Designing a minibinder against an Mx-like protein

The target is the interferon-induced GTP-binding protein Mx-like from Sinocyclocheilus anshuiensis.

Target sequence: MELPGFMNYRMFQKILQDHVAKLKDPAMNLLNAIKDLIIKQFTDVVSECFQNYHVLQNTTKDKINNIQLTQLEKAEQRISEQFEMENRIYTQDPIFLKILSEITNETFSEKELPVFDKKCKYSQMLEAYYEIVVQRMADQLPMMITFYMLQETAQLLTIDTMKLLEKPDVHELLSEDSDVSKKRKDLRARLNRLTSATKAISIFFL

Starting binder sequence: MLSLREAVEQYFGNLLVQLLEAYDDDDDDDDDDDDDGEARRLFIRLLARFVLSLRELFLFFAEDDLPGDPRSYFFRFR

Structure prediction before any mutation:
């Protein structure tokens, strides 16, 4: 047999945890949607800046995708850790008392804290605290997404791209189109052979 | 404390200085076989343009909310 107050707290905690857990999938969907937008932006910059240099362009696009895979995992882990921390009911945020006062039409402060079953129902406490969780996540998600998917990605990409200066094979990276270059060289070689043959024929019939 | 804009300008500015120093180190016209030097200088110019474009992309996101208004999106699932 559980104590009556203990049973009510455990049920409150379970209901809250279930509601908070439902926020995780929308948070992960938002991360992936923003990742797709950011990858497109980085890819567009590469295409514009390296327009005629397809080897460099493809190399840099591959770097973007590899960095983004790593950064996505980091962001997902950080978001998951935030949701794990939210399993513990905790707030020192005075906005909790403000929200609860609005919901109950009562006045609460640090000097007049809510007392369960006197001025507050479980549903009102749940709603007030759930708003705190939503507000924390709404502030933290843009910061997490921006840090991993934009800031750190840009830093890692510039580091990796700058390292290409240290390699001796820069000519391969600057190849515009090796097939076109080979065709041009082959056509010039054919023209030179035909010109030489024409000269030789002309001499023979003189 | 540097603002976000100032920190971004300092980071990308430092990268552009590094590229300028690399460009000046390779500006040796005494080499009769200039193809490697010219290719490297072209590559450095491409990287400088890329760094400038990344800076502008970063400032666009830093001065505006993330594309798609992620805070408003998240509140819709509340």
């Amino acid at each position: 047999m559980e104590l009556p107050g203990f049973m009510n707290y455990r049920m409150f905690q379970k209901i809250l945890q279930d509601h908070v857990a439902k926020l995780k999938d929308p948070a992960m969907n938002l991360l992936n949607a923003i990742k797709d937008l950011i990858i497109k932006q980085f890819t567009d910059v590469v295409s514009e800046c390296f327009q005629n240099y397809h080897v460099l362009q493809n190399t840099t696009k591959d770097k973007i995708n590899n960095i983004q895979l790593t950064q996505l995992e980091k962001a997902e882990q950080r978001i998951s850790e935030q949701f794990e921390m939210e399993n513990r009911i905790y707030t020192q945020d005075p906005i909790f008392l403000k929200i609860l006062s609005e919901i109950t039409n009562e006045t609460f402060s640090e000097k007049e804290l809510p007392v369960f079953d006197k001025k507050c129902k479980y549903s009102q406490m749940l709603e007030a605290y759930y708003e705190i969780v939503v507000q924390r996540m709404a502030d933290q998600l843009p910061m997490m997404i921006t840090f991993y998917m934009l800031q750190e990605t840009a830093q890692l990409l510039t580091i990796d791209t700058m390292k290409l200066l240290e390699k001796p094979d820069v000519h391969e990276l600057l190849s515009e189109d090796s097939d076109v270059s080979k065709k041009r060289k082959d056509l010039r070689a054919r023209l030179n052979r035909l010109t030489s043959a024409t000269k030789a024929i002309s001499i023979f019939f003189l | 404390m540097l603002s976000l804009r100032e920190a971004v300008e300092q980071y990308f500015g430092n990268l552009l200085v590094q590229l300028l120093e690399a460009y000046d180190d390779d500006d040796d016209d005494d080499d009769d076989d200039d193809d490697d030097g010219e290719a490297r200088r072209l590559f450095i110019r491409l990287l400088a343009r890329f760094v400038l474009s990344l800076r502008e992309l970063f400032l666009f996101f830093a001065e505006d909310d993330l594309p798609g208004d992620p805070r408003s999106y998240f509140f819709r699932f509340r």

Every structure and outcome described here is a computed prediction, and none has been confirmed by experiment.

1. What does P67E do in the binder's third helix? Prediction: The candidate comes out behind the starting sequence. Binder Pro67 only grazes target Ile34 and Leu37, and with glutamate there the model cannot place the binder reliably. Such faint contacts do not explain the drop. The starting design remains the parent sequence, on which the next candidate is built.

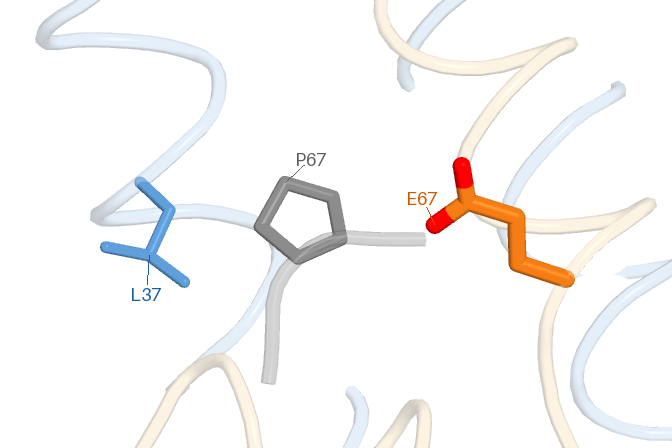
P67E laid onto the parent's pose near target Leu37, with the old side chain in gray, the new one in orange and target residues in blue. Dashes in these pictures mark polar contacts in a single prediction; the text counts only contacts that most of the models share.

2. How does L42Q in the second helix fare? Prediction: It is expected to diminish binding. Binder Leu42 rests against target Tyr53 and Leu174, whereas the glutamine version has no dependable pose. A polar amide probably suits these aromatic and aliphatic neighbors less well, and the leucine stays.

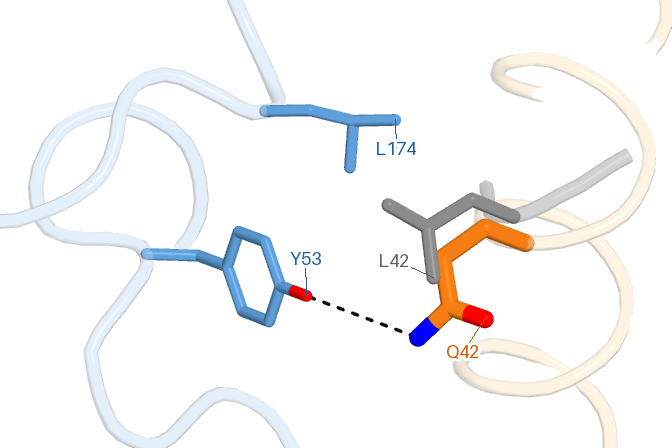
L42Q beside target Tyr53 and Leu174.

3. What happens with R40H/F74L/F75V? Prediction: The candidate comes out level with the parent sequence, which is kept. Binder His40 loses the arginine's hydrogen bond to the backbone of target Leu165. Leu74 retains target Leu23, Val134 and Ala138 but not Met137 or Leu141, while Val75 trades packing for a backbone hydrogen bond to target Tyr130. Binder Phe77 and Arg78 also lose their contacts. It is unclear why these losses cost so little.

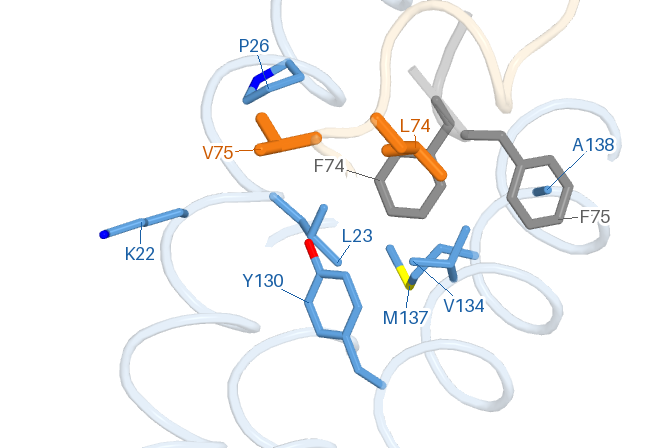
F74L/F75V, with the old binder laid onto the new pose, near target Leu23, Tyr130, Val134, Met137 and Ala138.

4. Does I44Q/F61L/F74Y change the picture? Prediction: Modelled binding weakens, and the substitutions are dropped. In the parent sequence, Ile44 touches target Leu165, Phe61 meets target Gln41 and Leu150, and Phe74 sits among nonpolar residues including target Met137 and Leu141. The candidate's placement is uncertain. Adding an amide and a hydroxyl to greasy surroundings may hurt, as may shrinking position 61.

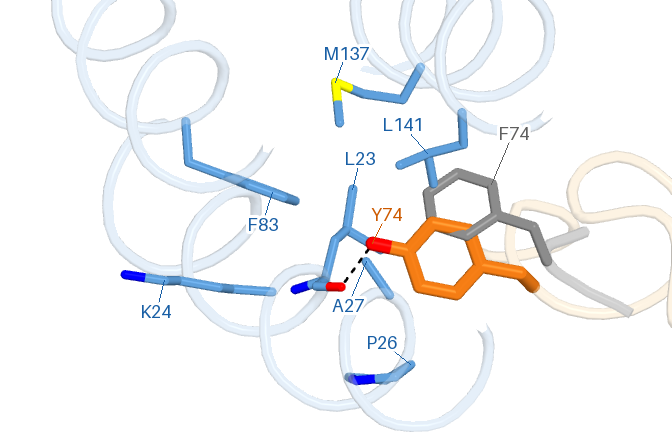
F74Y among target residues including Leu23, Ala27, Met137 and Leu141.

5. Where does L42N/L47I/R71I land? Prediction: It falls behind the parent sequence and is set aside. Binder Leu42 lies against target Tyr53 and Leu174, Leu47 touches target Leu165, and Arg71 forms a salt bridge with target Asp139. No reliable pose emerges after the change. Isoleucine cannot make that charge pair, and asparagine may share glutamine's difficulty at position 42.

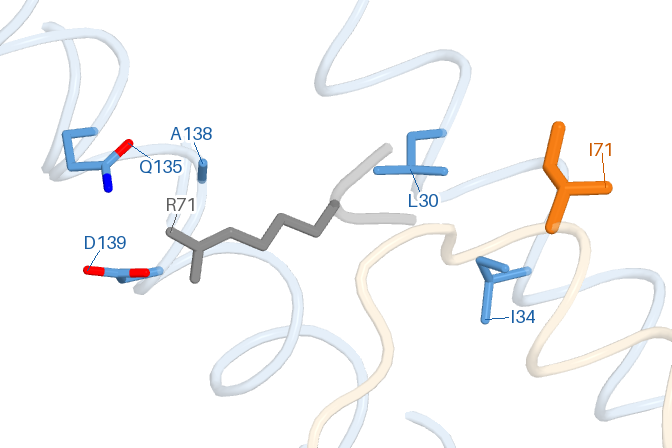
R71I laid onto the parent's pose, near target Gln135, Ala138 and Asp139.

6. What is the effect of I44R/S53I/F77L? Prediction: The trio is predicted to diminish binding and is not kept. Binder Ile44 contacts target Leu165, Ser53 skims target Val45 and Cys49, and Phe77 leans on target Pro26. The new contacts cannot be read with confidence. A charge beside target Leu165 is one plausible cost, though the three substitutions cannot be separated.

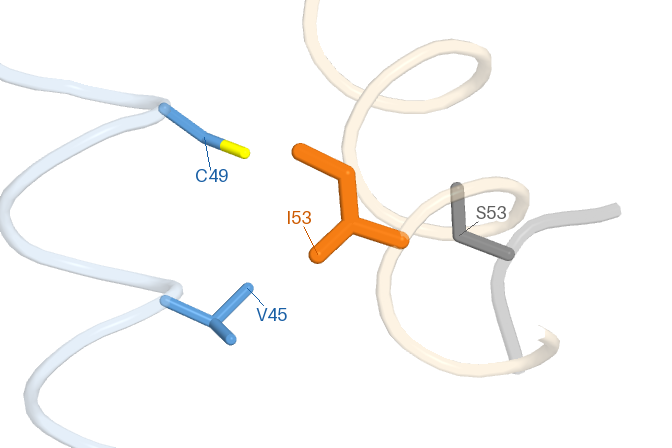
S53I next to target Val45 and Cys49.

7. How does the binder respond to F43L/F50N/F77E? Prediction: It comes out behind, so all three phenylalanines stay. Binder Phe43 nestles among target Leu56, Leu164 and their nonpolar neighbors, binder Phe50 covers a patch including target Val45, Val46 and Phe50, and Phe77 meets target Pro26. The candidate finds no settled position. Replacing three rings, two with polar groups, probably sacrifices too much hydrophobic packing.

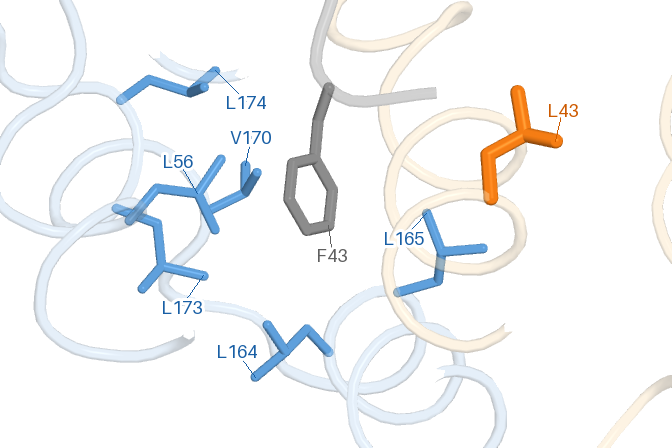
F43L laid onto the parent's pose, among target Leu56, Leu164, Leu165, Val170, Leu173 and Leu174.

8. What about L19T in the first helix? Prediction: Computed binding declines, and the parent sequence stands. Binder Leu19 presses against target Met162, but the threonine version cannot be positioned with confidence. Threonine is shorter, more polar and less favorable in a helix, and any of these could matter beside a nonpolar methionine.

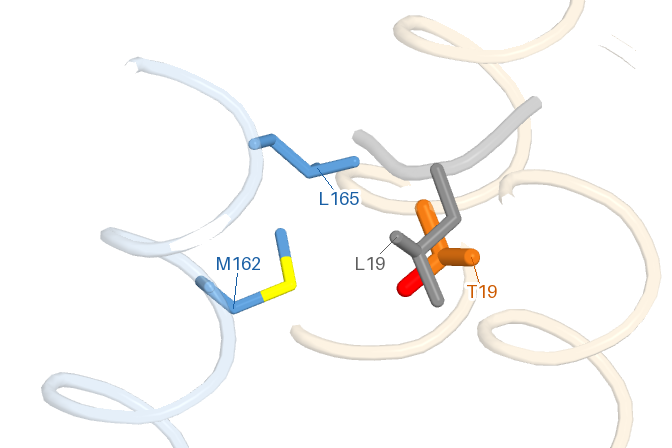
L19T laid onto the parent's pose, beside target Met162 and Leu165.

9. What follows from F12R/D35S/D36E? Prediction: The candidate trails the parent sequence and is discarded. Binder Phe12 brushes target Thr158, Asp35 brushes target His171, and Asp36 hydrogen bonds to that histidine. The altered complex is too uncertain to interpret. A longer acid might misalign the hydrogen bond, or arginine might disturb the binder's own packing.

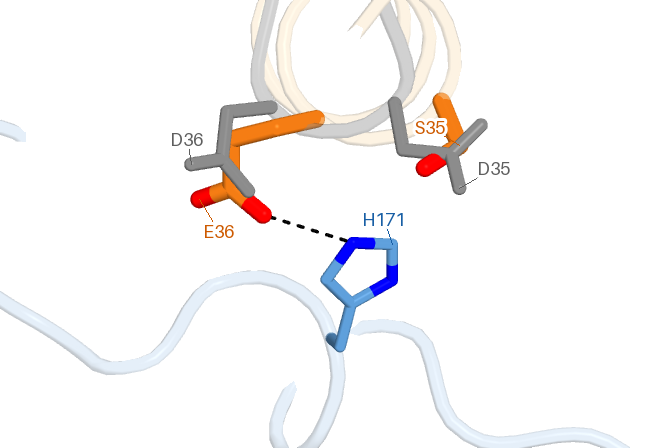
D35S/D36E near target His171.

10. How does L15M/L19A/R78L compare? Prediction: It is expected to diminish binding, so nothing carries forward. Binder Leu15 and Leu19 contact target Thr158 and Met162 respectively, and the terminal Arg78 pairs with target Glu131. The candidate lacks a trustworthy pose. Alanine's shorter reach and the missing positive charge at position 78 are both reasonable suspects.

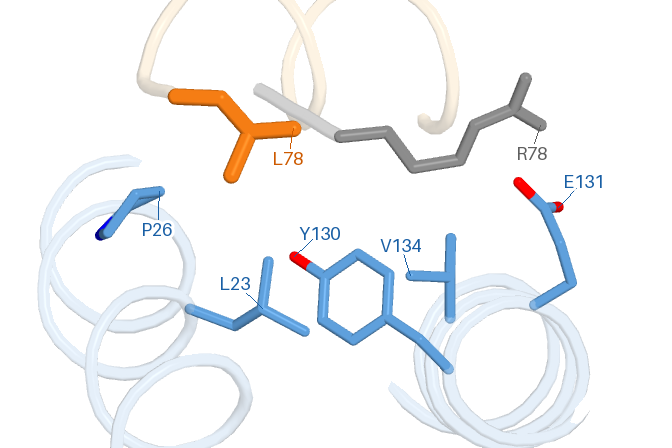
R78L laid onto the parent's pose, near target Tyr130, Glu131 and Val134.

11. What does L19F/L54F/L57V bring? Prediction: This candidate finishes behind, leaving the parent sequence in place. Binder Leu19 meets target Met162, while Leu54 and Leu57 both touch target Phe42, with Leu57 also reaching target Gln41. No clear arrangement is found for the replacements. All three are hydrophobic, which points to size or shape as the likely problem.

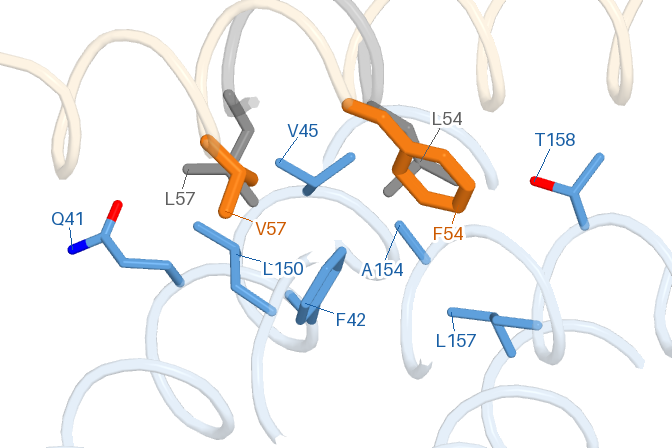
L54F/L57V with target residues including Gln41, Phe42, Val45 and Leu157.

12. What comes of L47E/F61Y/Y73R? Prediction: Binding is predicted to weaken, and the set is dropped. Binder Leu47, Phe61 and Tyr73 each rest on a target leucine, namely Leu165, Leu150 and Leu30. The model is unsure where the new binder sits. Two charges and a hydroxyl would plausibly be costly to shield from water against these leucines.

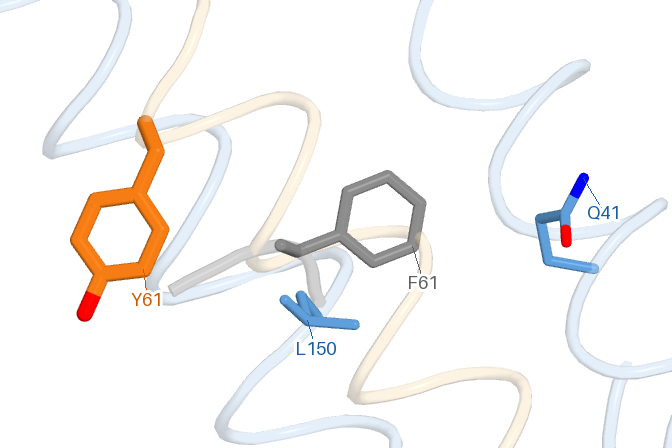
F61Y laid onto the parent's pose, beside target Gln41 and Leu150.

13. How does L66F/P70L/F75R in the third helix fare? Prediction: It comes out far ahead and becomes the parent sequence. Binder Phe66 keeps target Ile34 and gains Leu150, giving up Pro142, Ile145 and Thr146. Leu70 adds target Ala138 and Leu141 to the proline's contacts with Leu30 and Pro142. Arg75 exchanges packing against target Val134 and Ala138 for a salt bridge with Glu131. Elsewhere, binder Leu4 now reaches target Thr146, Leu150 and Gln151, while some contacts lapse, including Leu19's with target Met162. Fuller packing, a more regular helix and the new charge pair could all contribute, but none is tested alone.

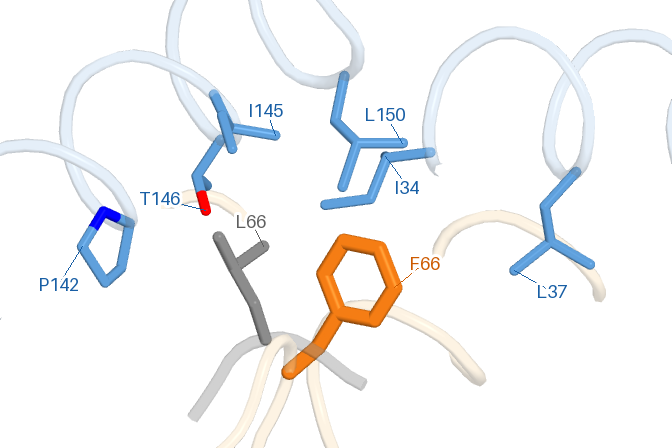
L66F among target Ile34, Leu37, Pro142, Ile145, Thr146 and Leu150.

14. What does R40Y/F50V/R55L do to this new parent sequence? Prediction: It is expected to diminish binding sharply and is not adopted. Binder Arg40 hydrogen bonds to the backbone of target Leu165, binder Phe50 fills the patch around target Val45, Val46 and Phe50, and Arg55 has no consistent target partner. The candidate cannot be placed reliably. Valine may be too small for that patch, although the other substitutions could share the blame.

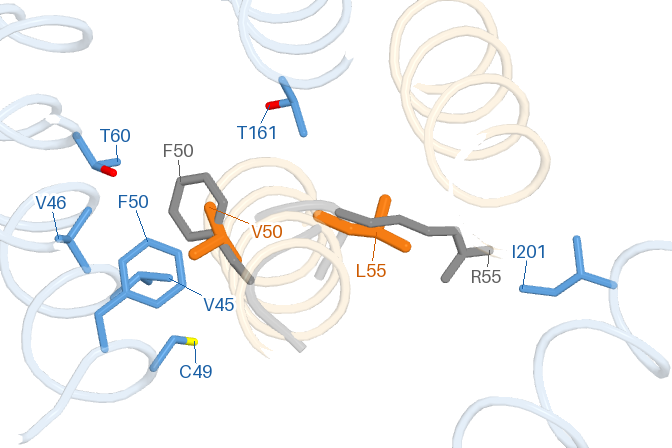
F50V/R55L laid onto the parent's pose, with target residues including Val45, Val46, Cys49, Phe50 and Thr60.

15. Where does F43L/F66L/L70I leave the design? Prediction: Modelled binding is essentially unchanged, and the parent sequence is retained. Binder Leu43 stays in the hydrophobic cluster, losing target Leu164 and Leu173 but gaining Leu165. Leu66 only grazes target Ile34 and Leu150, while Ile70 gives up target Ala138 and picks up Ile34 and Ile145. Gains and losses may balance, and neither ring appears essential in this combination.

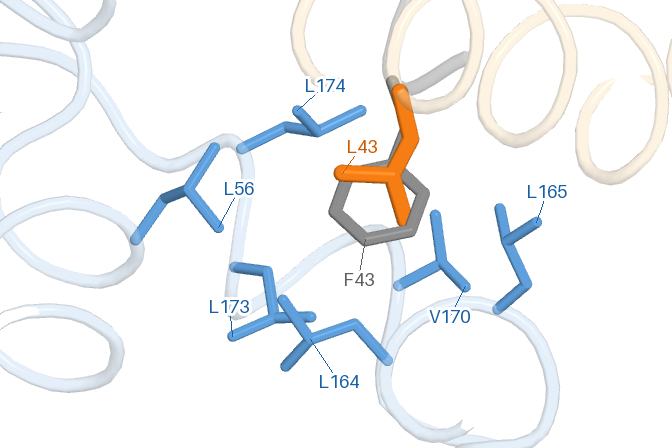
F43L surrounded by target Leu56, Leu164, Leu165, Val170, Leu173 and Leu174.

16. What does P67E do in the current parent sequence? Prediction: It is predicted to boost binding and is carried forward. Binder Pro67 now contacts target Ile34 and Pro142, whereas Glu67 lies against Pro142 and Thr146 and hydrogen bonds to the threonine. Nearby, binder Phe61 gains target Leu37, Phe66 gains target Thr146, and Leu70 trades target Ala138 and Leu141 for Ile34. The same substitution comes out behind in the starting sequence, so L66F/P70L/F75R probably positions the helix where glutamate can reach a polar partner.

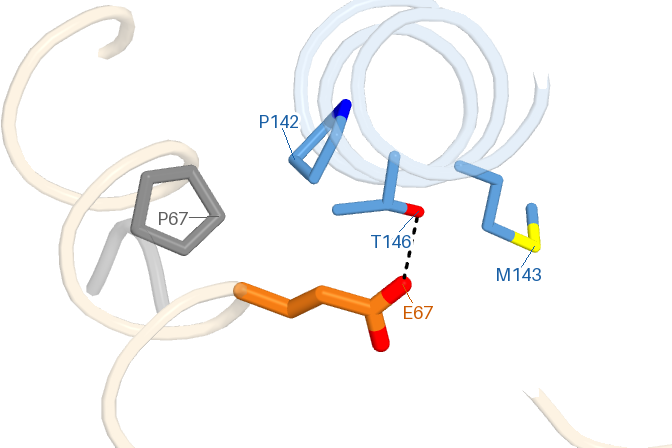
P67E, with the old binder laid onto the new pose, beside target Pro142, Met143 and Thr146.

17. What is the effect of D35E? Prediction: The candidate roughly ties with the parent sequence, which stays. Binder Asp35 has no lasting contact with the target, and Glu35 merely brushes target His171. Keeping the same charge at the edge of the interface probably leaves little to change.

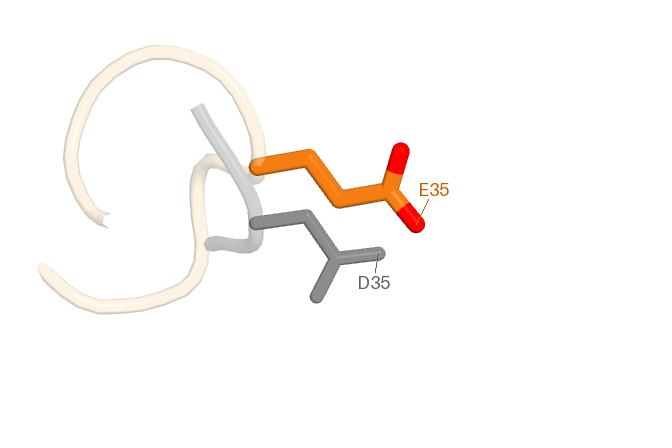
D35E, with no target residue close enough to be drawn.

The best design overall carries L66F/P67E/P70L/F75R. It comes out far ahead of the starting sequence in the prediction, and its interface is modelled with confidence.

Final binder sequence: MLSLREAVEQYFGNLLVQLLEAYDDDDDDDDDDDDDGEARRLFIRLLARFVLSLRELFLFFAEDDFEGDLRSYFRRFR

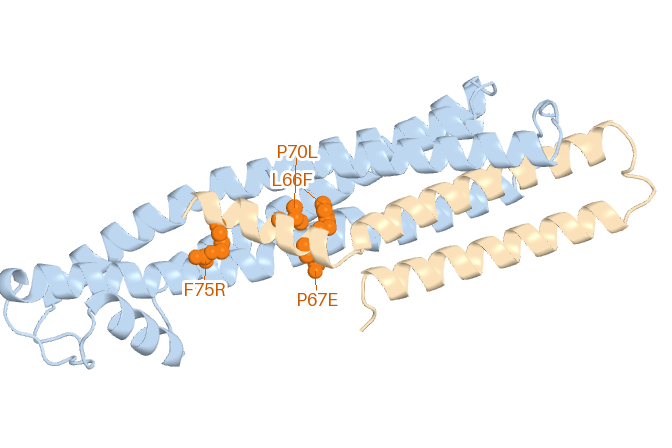
The whole final complex, with the target in pale blue, the binder in pale orange and the side chains that differ from the start as orange spheres.

For this target, the predictions favor a broad hydrophobic face spread over three binder helices. In the first, Tyr11, Leu15 and Leu19 follow the target helix from Ala154 to Leu165. In the second, binder Phe50 covers target Val45, Val46 and Phe50, while Leu54, Leu57 and Phe58 gather around target Phe42. Binder Phe43, Ile44 and Leu47 cover the area around target Leu164 and Leu165. In the third, positions 66, 70 and 74 supply sizeable nonpolar side chains for target Leu23, Leu30, Ile34 and their neighbors. Leucine at 43, 66 or 74 and isoleucine at 70 are tolerated in some combinations.

Around that face, the predictions favor polar residues with specific partners: binder Arg71 with target Asp139, and Arg75 and Arg78 with target Glu131. Binder Glu67 pairs with target Thr146, but its predicted benefit appears only with L66F/P70L/F75R in place, so a substitution can be worth retesting once its neighbors change.

The clearest things to avoid are polar replacements for binder Leu19 and Leu42, where threonine and glutamine respectively diminish predicted binding in the starting design. Shrinking binder Phe50, putting polar or charged groups at 44 or 47, and removing Arg71 also look unfavorable, though that evidence comes only from combined substitutions.